The target is the flagellar secretion chaperone FliS from Xanthomonadaceae.

Target sequence: MPMSPRSHAAEYRQNHLEGKVMDADPHKLVSLLLAGACDRIRLAEACLEQGDQARKGKAIGEACAIVGHLDGSLDHEAGGEVAGNLSALYDYVVRRLTAANLHNDGQGLRESLSLLAEVDAAWNAIPAQQRQLQPNGGAA

Starting binder sequence: MNEEKVKELEKFINELEKLLNEVEEDSGEVVWAYALLRAMRKILKSTGGEEEEVIRALGDQFIRILKKVKGR

Here is the predicted structure of the unmutated complex.
């Protein structure tokens, strides 16, 4: 039997147990969550075009969950003023994704992706409180 | 009515951009502020003003960033 994804995850212990979790860069973690949400929306777009309602719904649900975690998690430490800044956007995105799922609205998926991609790009360009070493001269 | 709301919100967003354009700082906060402006425009284009409260909430957060940037 090929090694299950669950067995691989246990082996890596959520990457947090390999000694990286205590020094995990909160900025990088947010970046990974944003990218993950975008990936799920792209998957949902593909599934919608294929007529695969079950996978579309699952992908959208996962994207909404990630965005919800961003909203709740970024309101405080890692996001600072950024997390507070984006709550209205995240709420809109979740509502937009939910409506797009209900109505098979590809435009709603594309808009949600576009909005999160803007945030992702800006987040990666900002020197967070511990990431001042990456000035944004060329990325803006 | 929708057209009037769209024009009102476009003016609001454009005024915020003019204020940001006065900032000489090249910082992540400025990058964030521009991302907020683009998000507001996208939502306005997509919804025709039906999401005014979201757009204004993003504008309020934009203003908070702008005050921080201009205050240092």
């Amino acid at each position: 039997m090929p090694m299950s994804p669950r067995s691989h995850a246990a082996e890596y212990r959520q990457n947090h147990l390999e000694g990286k979790v205590m020094d995990a860069d909160p900025h990088k973690l947010v970046s990974l969550l944003l990218a993950g949400a975008c990936d799920r929306i792209r998957l949902a777009e593909a599934c919608l075009e294929q007529g695969d309602q079950a996978r579309k719904g699952k992908a959208i649900g996962e994207a909404c969950a990630i965005v919800g975690h961003l909203d709740g998690s970024l309101d405080h430490e890692a996001g600072g003023e950024v997390a507070g800044n984006l709550s209205a956007l995240y709420d809109y995105v979740v509502r937009r994704l939910t409506a797009a799922n209900l109505h098979n609205d590809g435009q709603g998926l594309r808009e949600s992706l576009s909005l999160l991609a803007e945030v992702d790009a800006a987040w990666n360009a900002i020197p967070a409180q511990q990431r001042q070493l990456q000035p944004n001269g060329g990325a803006a | 009515m929708n057209e009037e709301k769209v024009k009102e919100l476009e003016k609001f967003i454009n005024e915020l951009e003019k204020l940001l354009n006065e900032v000489e700082e090249d910082s992540g906060e400025v990058v964030w502020a521009y991302a907020l402006l683009r998000a507001m425009r996208k939502i306005l284009k997509s919804t025709g003003g039906e999401e005014e409260e979201v757009i204004r909430a993003l504008g309020d957060q934009f203003i908070r960033i702008l005050k921080k940037v201009k205050g240092r």

Every structure and binding effect described here is a computational prediction, not a measurement.

The first step is A35Y, in the binder's second helix, where the alanine only grazes target E118 and A122. With this swap, predicted affinity drops steeply. The variant has no reliable docking position, probably because a tyrosine ring cannot fit so close to the target helix. The starting sequence remains the working design.

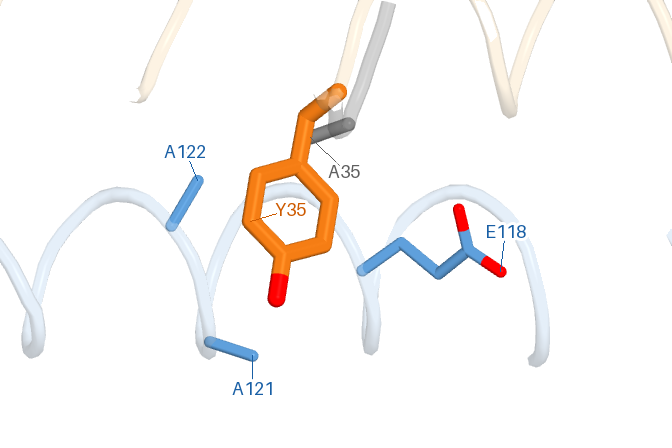
A35Y near target E118, A121 and A122, with the old side chain gray, the new one orange and target residues blue. In every panel, a dashed line is a polar contact in that particular model; only those that persist from model to model count as bonds in the text.

Next come S46N and K68N. Binder S46 hydrogen-bonds to target R96 and E111, and K68 forms a salt bridge with target E81. The modelled association deteriorates, and both swaps are dropped. N46 keeps the bond to E111 but not to R96, while the shorter, uncharged N68 loses steady contact. Either loss could contribute.

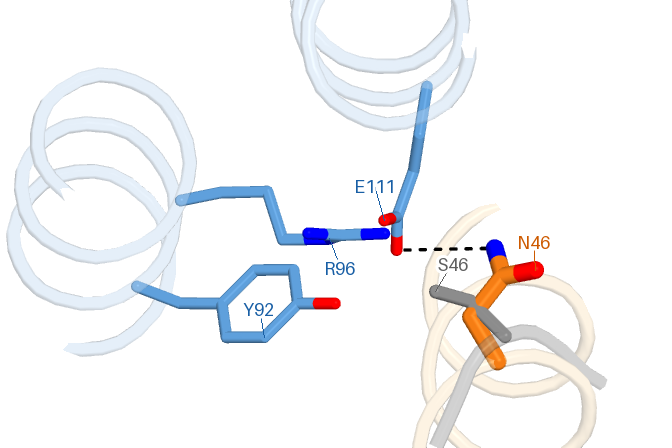
S46N with target Y92, R96 and E111.

G28P and K42F both fall in the second helix. Binder G28 brushes target I126, while K42 lies along S114, L115 and E118, hydrogen-bonding to the serine and pairing with the glutamate. The swaps render the binder far less sticky in the prediction, with no dependable pose. Phenylalanine can make neither of the lysine's polar bonds, and proline may strain the backbone.

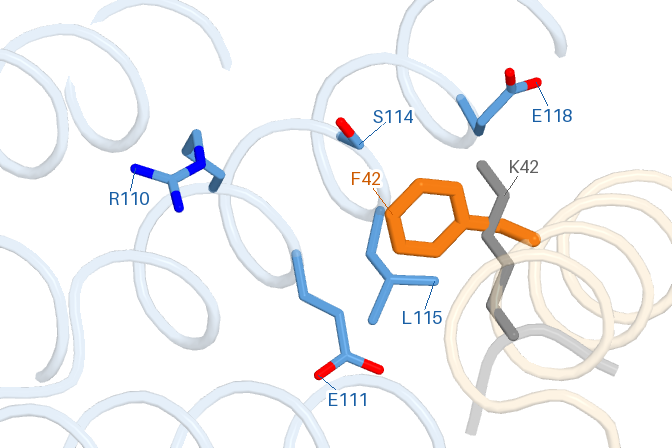
K42F with target E111, S114, L115 and E118.

The following step combines E51Q and A57L. Binder E51, in a loop, rests on target Y92 and forms a salt bridge with R95; A57, in the third helix, skims target A88. The binder is expected to hold on much more loosely than the working design. Its placement becomes uncertain, perhaps through the lost charge, crowding by leucine, or both.

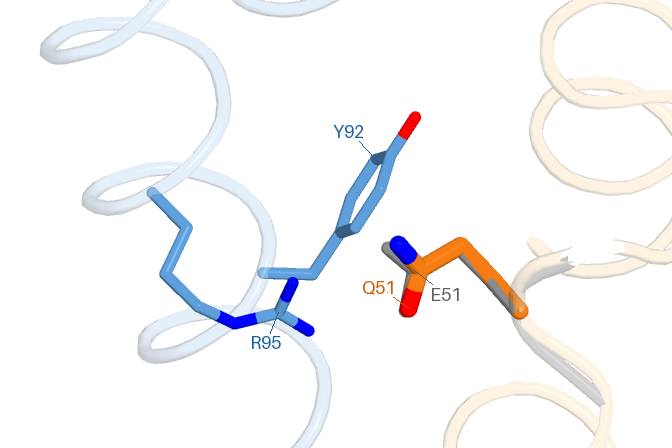
E51Q, laid onto the earlier design's pose, with target Y92 and R95.

V54M changes a third-helix valine that sits against target Y92. Predicted binding worsens sharply, and the starting design stays. No trustworthy complex emerges, which suggests that the space beside the tyrosine suits a compact side chain better than a long one.

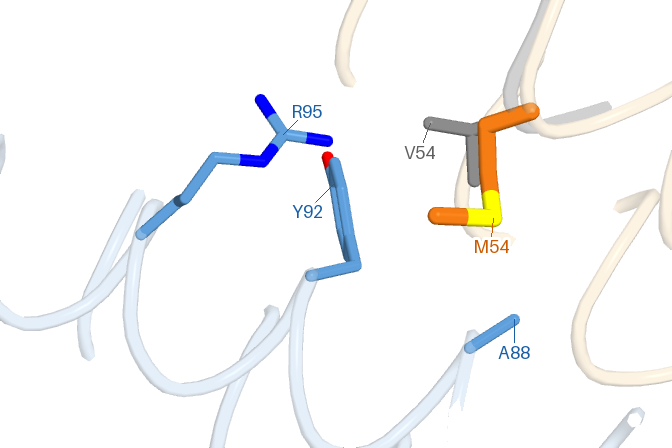
V54M with target A88, Y92 and R95.

V31Q and W32M alter neighbors in the second helix. Binder V31 rests on target A122, and W32 covers a hydrophobic patch of V82, L86, V119, A122, W123 and I126. The modelled complex binds far more tightly, and this variant becomes the working design. Q31 reaches A125 as well as A122, while M32 retains V82, V119, A122 and W123. Flexible methionine may settle into the patch more easily than rigid tryptophan, though this step cannot separate the swaps.

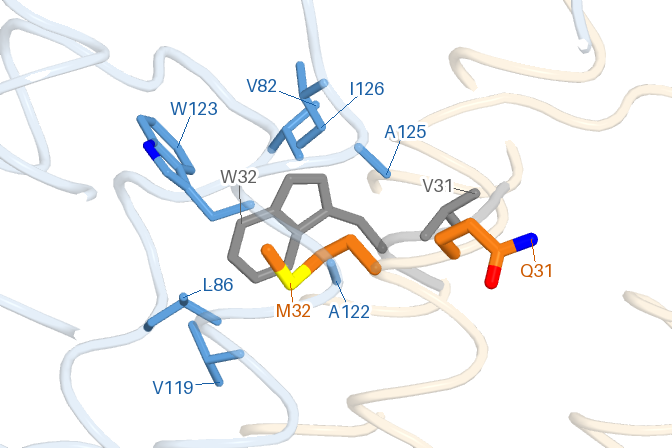
V31Q and W32M with target V82, L86, V119, A122, W123, A125 and I126.

The next pair is A35F and R38L. Both original residues lie against target E118, and R38 also forms a salt bridge with it. Affinity will probably fall a long way, so neither swap is kept. The binder finds no convincing pose. A ring at 35 may crowd the helix, as suspected for tyrosine, and leucine cannot complement the glutamate's charge.

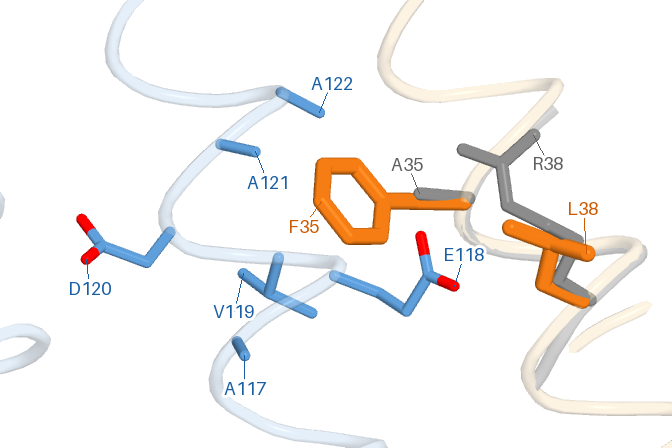
A35F and R38L, laid onto the earlier design's pose, with target E118, A121 and A122.

Y34R replaces a second-helix tyrosine that has no lasting contact with the target. The predicted association improves, and R34 joins Q31 and M32 in the working design. The arginine makes no lasting contact either, so the contacts do not explain the gain.

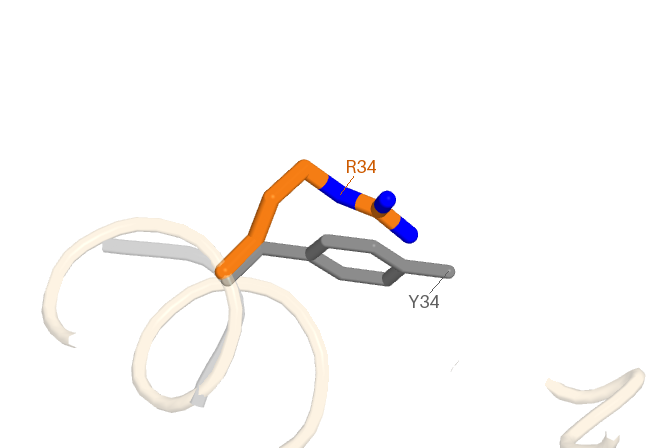
Y34R, with no target residue close enough to be drawn.

E24K changes a binder loop residue that is clear of the target, and Q31V restores valine where glutamine meets target A122. The pair leaves the modelled binder about as sticky as before and is not adopted. K24 stays clear and V31 contacts A122 and A125. Elsewhere, binder E29 gains a hydrogen bond to target Q130, and V54 leaves target A88. This tolerance of valine hints that M32 supplied most of the earlier gain.

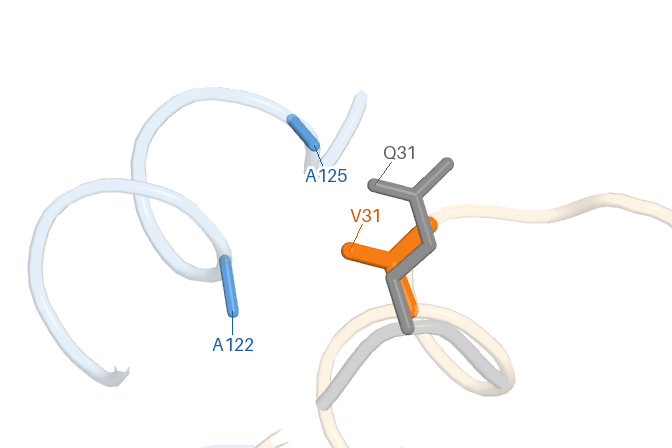
Q31V with target A122 and A125.

E51Q now comes alone, at the binder glutamate that lies on target Y92 and pairs with R95. The binder is predicted to hold on more loosely, so E51 stays. Glutamine keeps the tyrosine contact but offers R95 a hydrogen bond in place of the salt bridge. With shape nearly unchanged, the negative charge appears to be what matters.

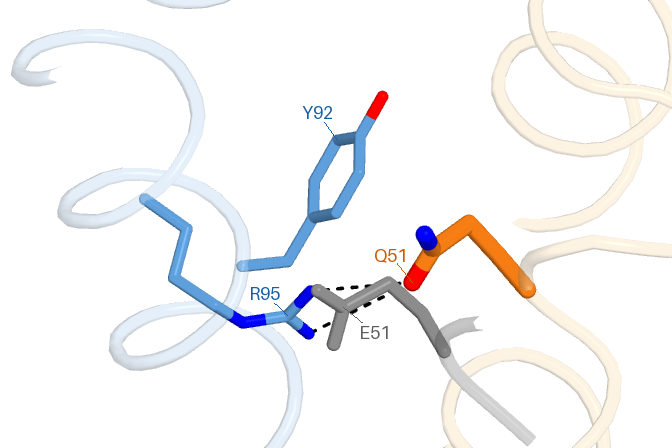
E51Q with target Y92 and R95.

L58A shortens the third-helix leucine that meets target L89. Computed binding worsens, and the swap is set aside. Alanine no longer reaches the target, binder V54 comes off A88, and the hydrogen bond from binder Q61 shifts to the backbone of target N85. The leucine probably both buries hydrophobic surface and helps seat its helix.

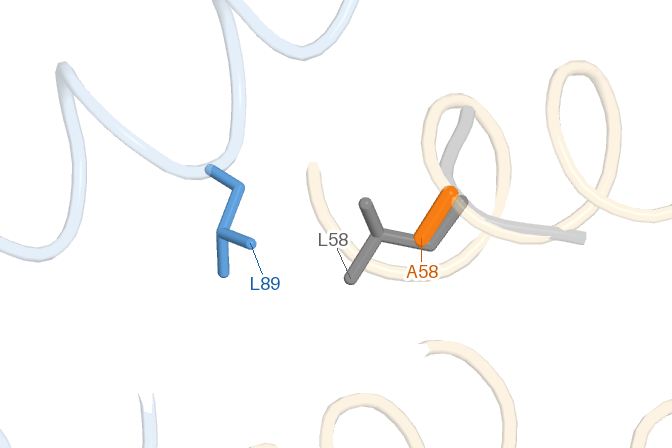
L58A with target L89.

E29D and Q31D follow. Binder E29 lightly touches target I126, and Q31 leans on A122. The predicted complex is less tight than that of the working design, which stands. D29 loses touch, and D31 only brushes A122 and A125. Short, charged aspartate is probably a poor partner for this nonpolar surface, although the swaps are not tested separately.

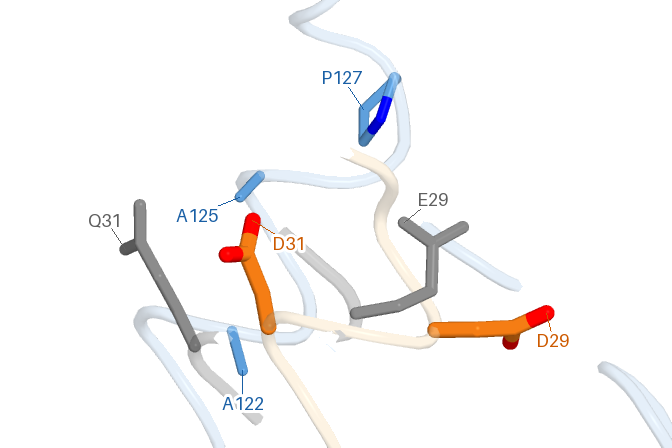
E29D and Q31D with target A122, A125 and P127.

N14D sits in the binder's first helix, off the interface, and comes with S46A, at a serine now hydrogen-bonded to target Y92 and E111. Affinity will probably stay about level, and the working design is unchanged. D14 makes no steady contact, A46 just grazes the serine's partners, and binder Q31 slips off A122. The serine's bonds seem dispensable, perhaps because water can satisfy the same groups.

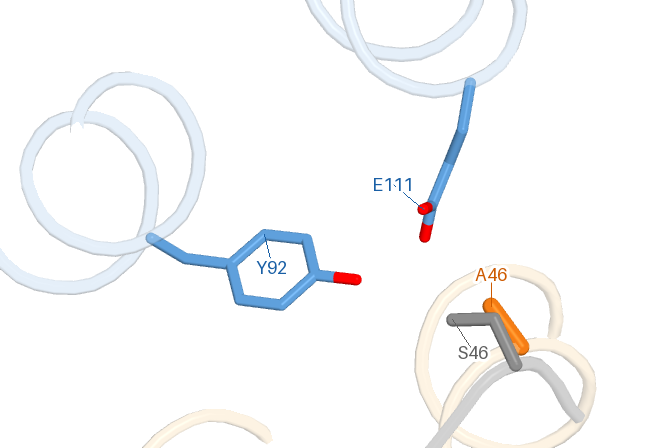
S46A with target Y92 and E111.

I43A and Q61N each shorten a binder side chain. I43 nestles against target Y92 and L115, and Q61 lies on target N85 and hydrogen-bonds to it. The modelled association deteriorates badly, and both are discarded. The pose can no longer be trusted. Alanine may leave a hydrophobic cavity and asparagine may fall short of N85, but their shares are unknown.

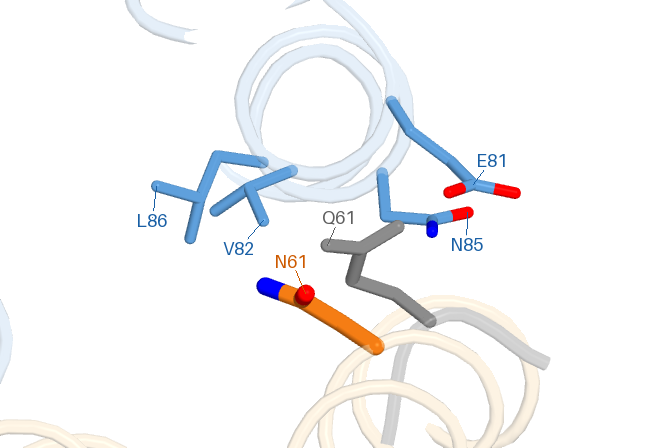
Q61N with target E81, V82, N85 and L86.

K68R swaps the third-helix lysine that pairs with target E81. It renders the binder neither noticeably more nor less sticky in the prediction, and lysine is retained. Arginine gives up the salt bridge and merely brushes target Q130, suggesting that the E81 pairing adds little.

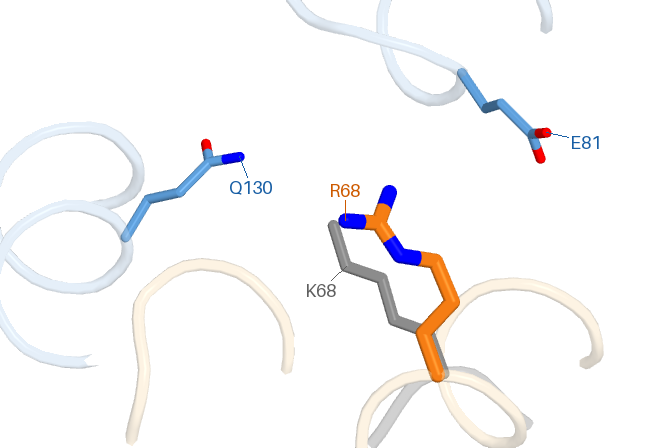
K68R with target E81 and Q130.

T47I changes a second-helix threonine that rests on target Y92. The binder is expected to hold on far more loosely, and the swap is rejected. Isoleucine only skims Y92 and R96, while binder Q31 and V54 lose target A122 and A88, respectively. Losses so far apart suggest that the larger side chain shifts the whole binder.

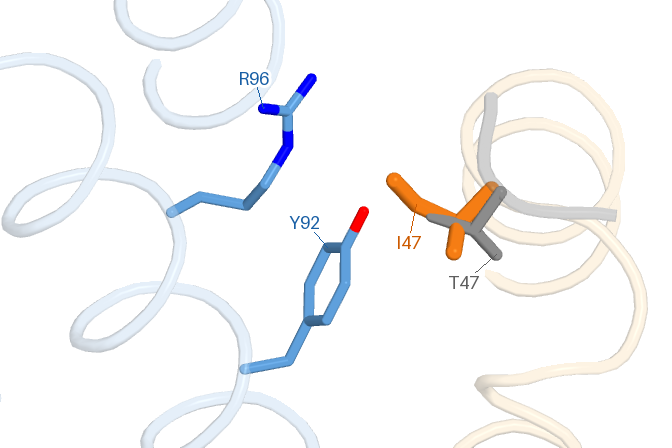
T47I with target Y92 and R96.

The best design overall carries V31Q, W32M and Y34R. It has a confidently modelled interface and is predicted to bind far better than the start.

Final binder sequence: MNEEKVKELEKFINELEKLLNEVEEDSGEVQMARALLRAMRKILKSTGGEEEEVIRALGDQFIRILKKVKGR

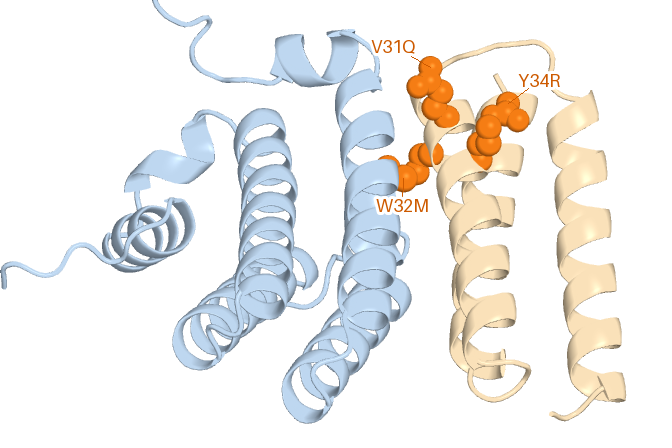
The final complex, with the target pale blue, the binder pale orange and side chains that differ from the start as orange spheres.

The predictions favor a binder whose second and third helices present closely fitted hydrophobic side chains. Methionine at 32 suits the target's V82, V119, A122 and W123 patch, with glutamine or valine beside it at 31. Leucine at 58 covers target L89, and I43, T47 and V54 surround target Y92. Among polar residues, the clearest preference is a negative charge at 51, facing target R95. Binder R38 and K42 near target E118, and Q61 at target N85, look worth keeping, though they and I43 are changed only in pairs. Arginine at 34 is favored for no evident reason, while 46 and 68 tolerate some change. The predictions argue against rings at 35, extra bulk at 47 or 54, trimming 58, and the paired aspartates at 29 and 31.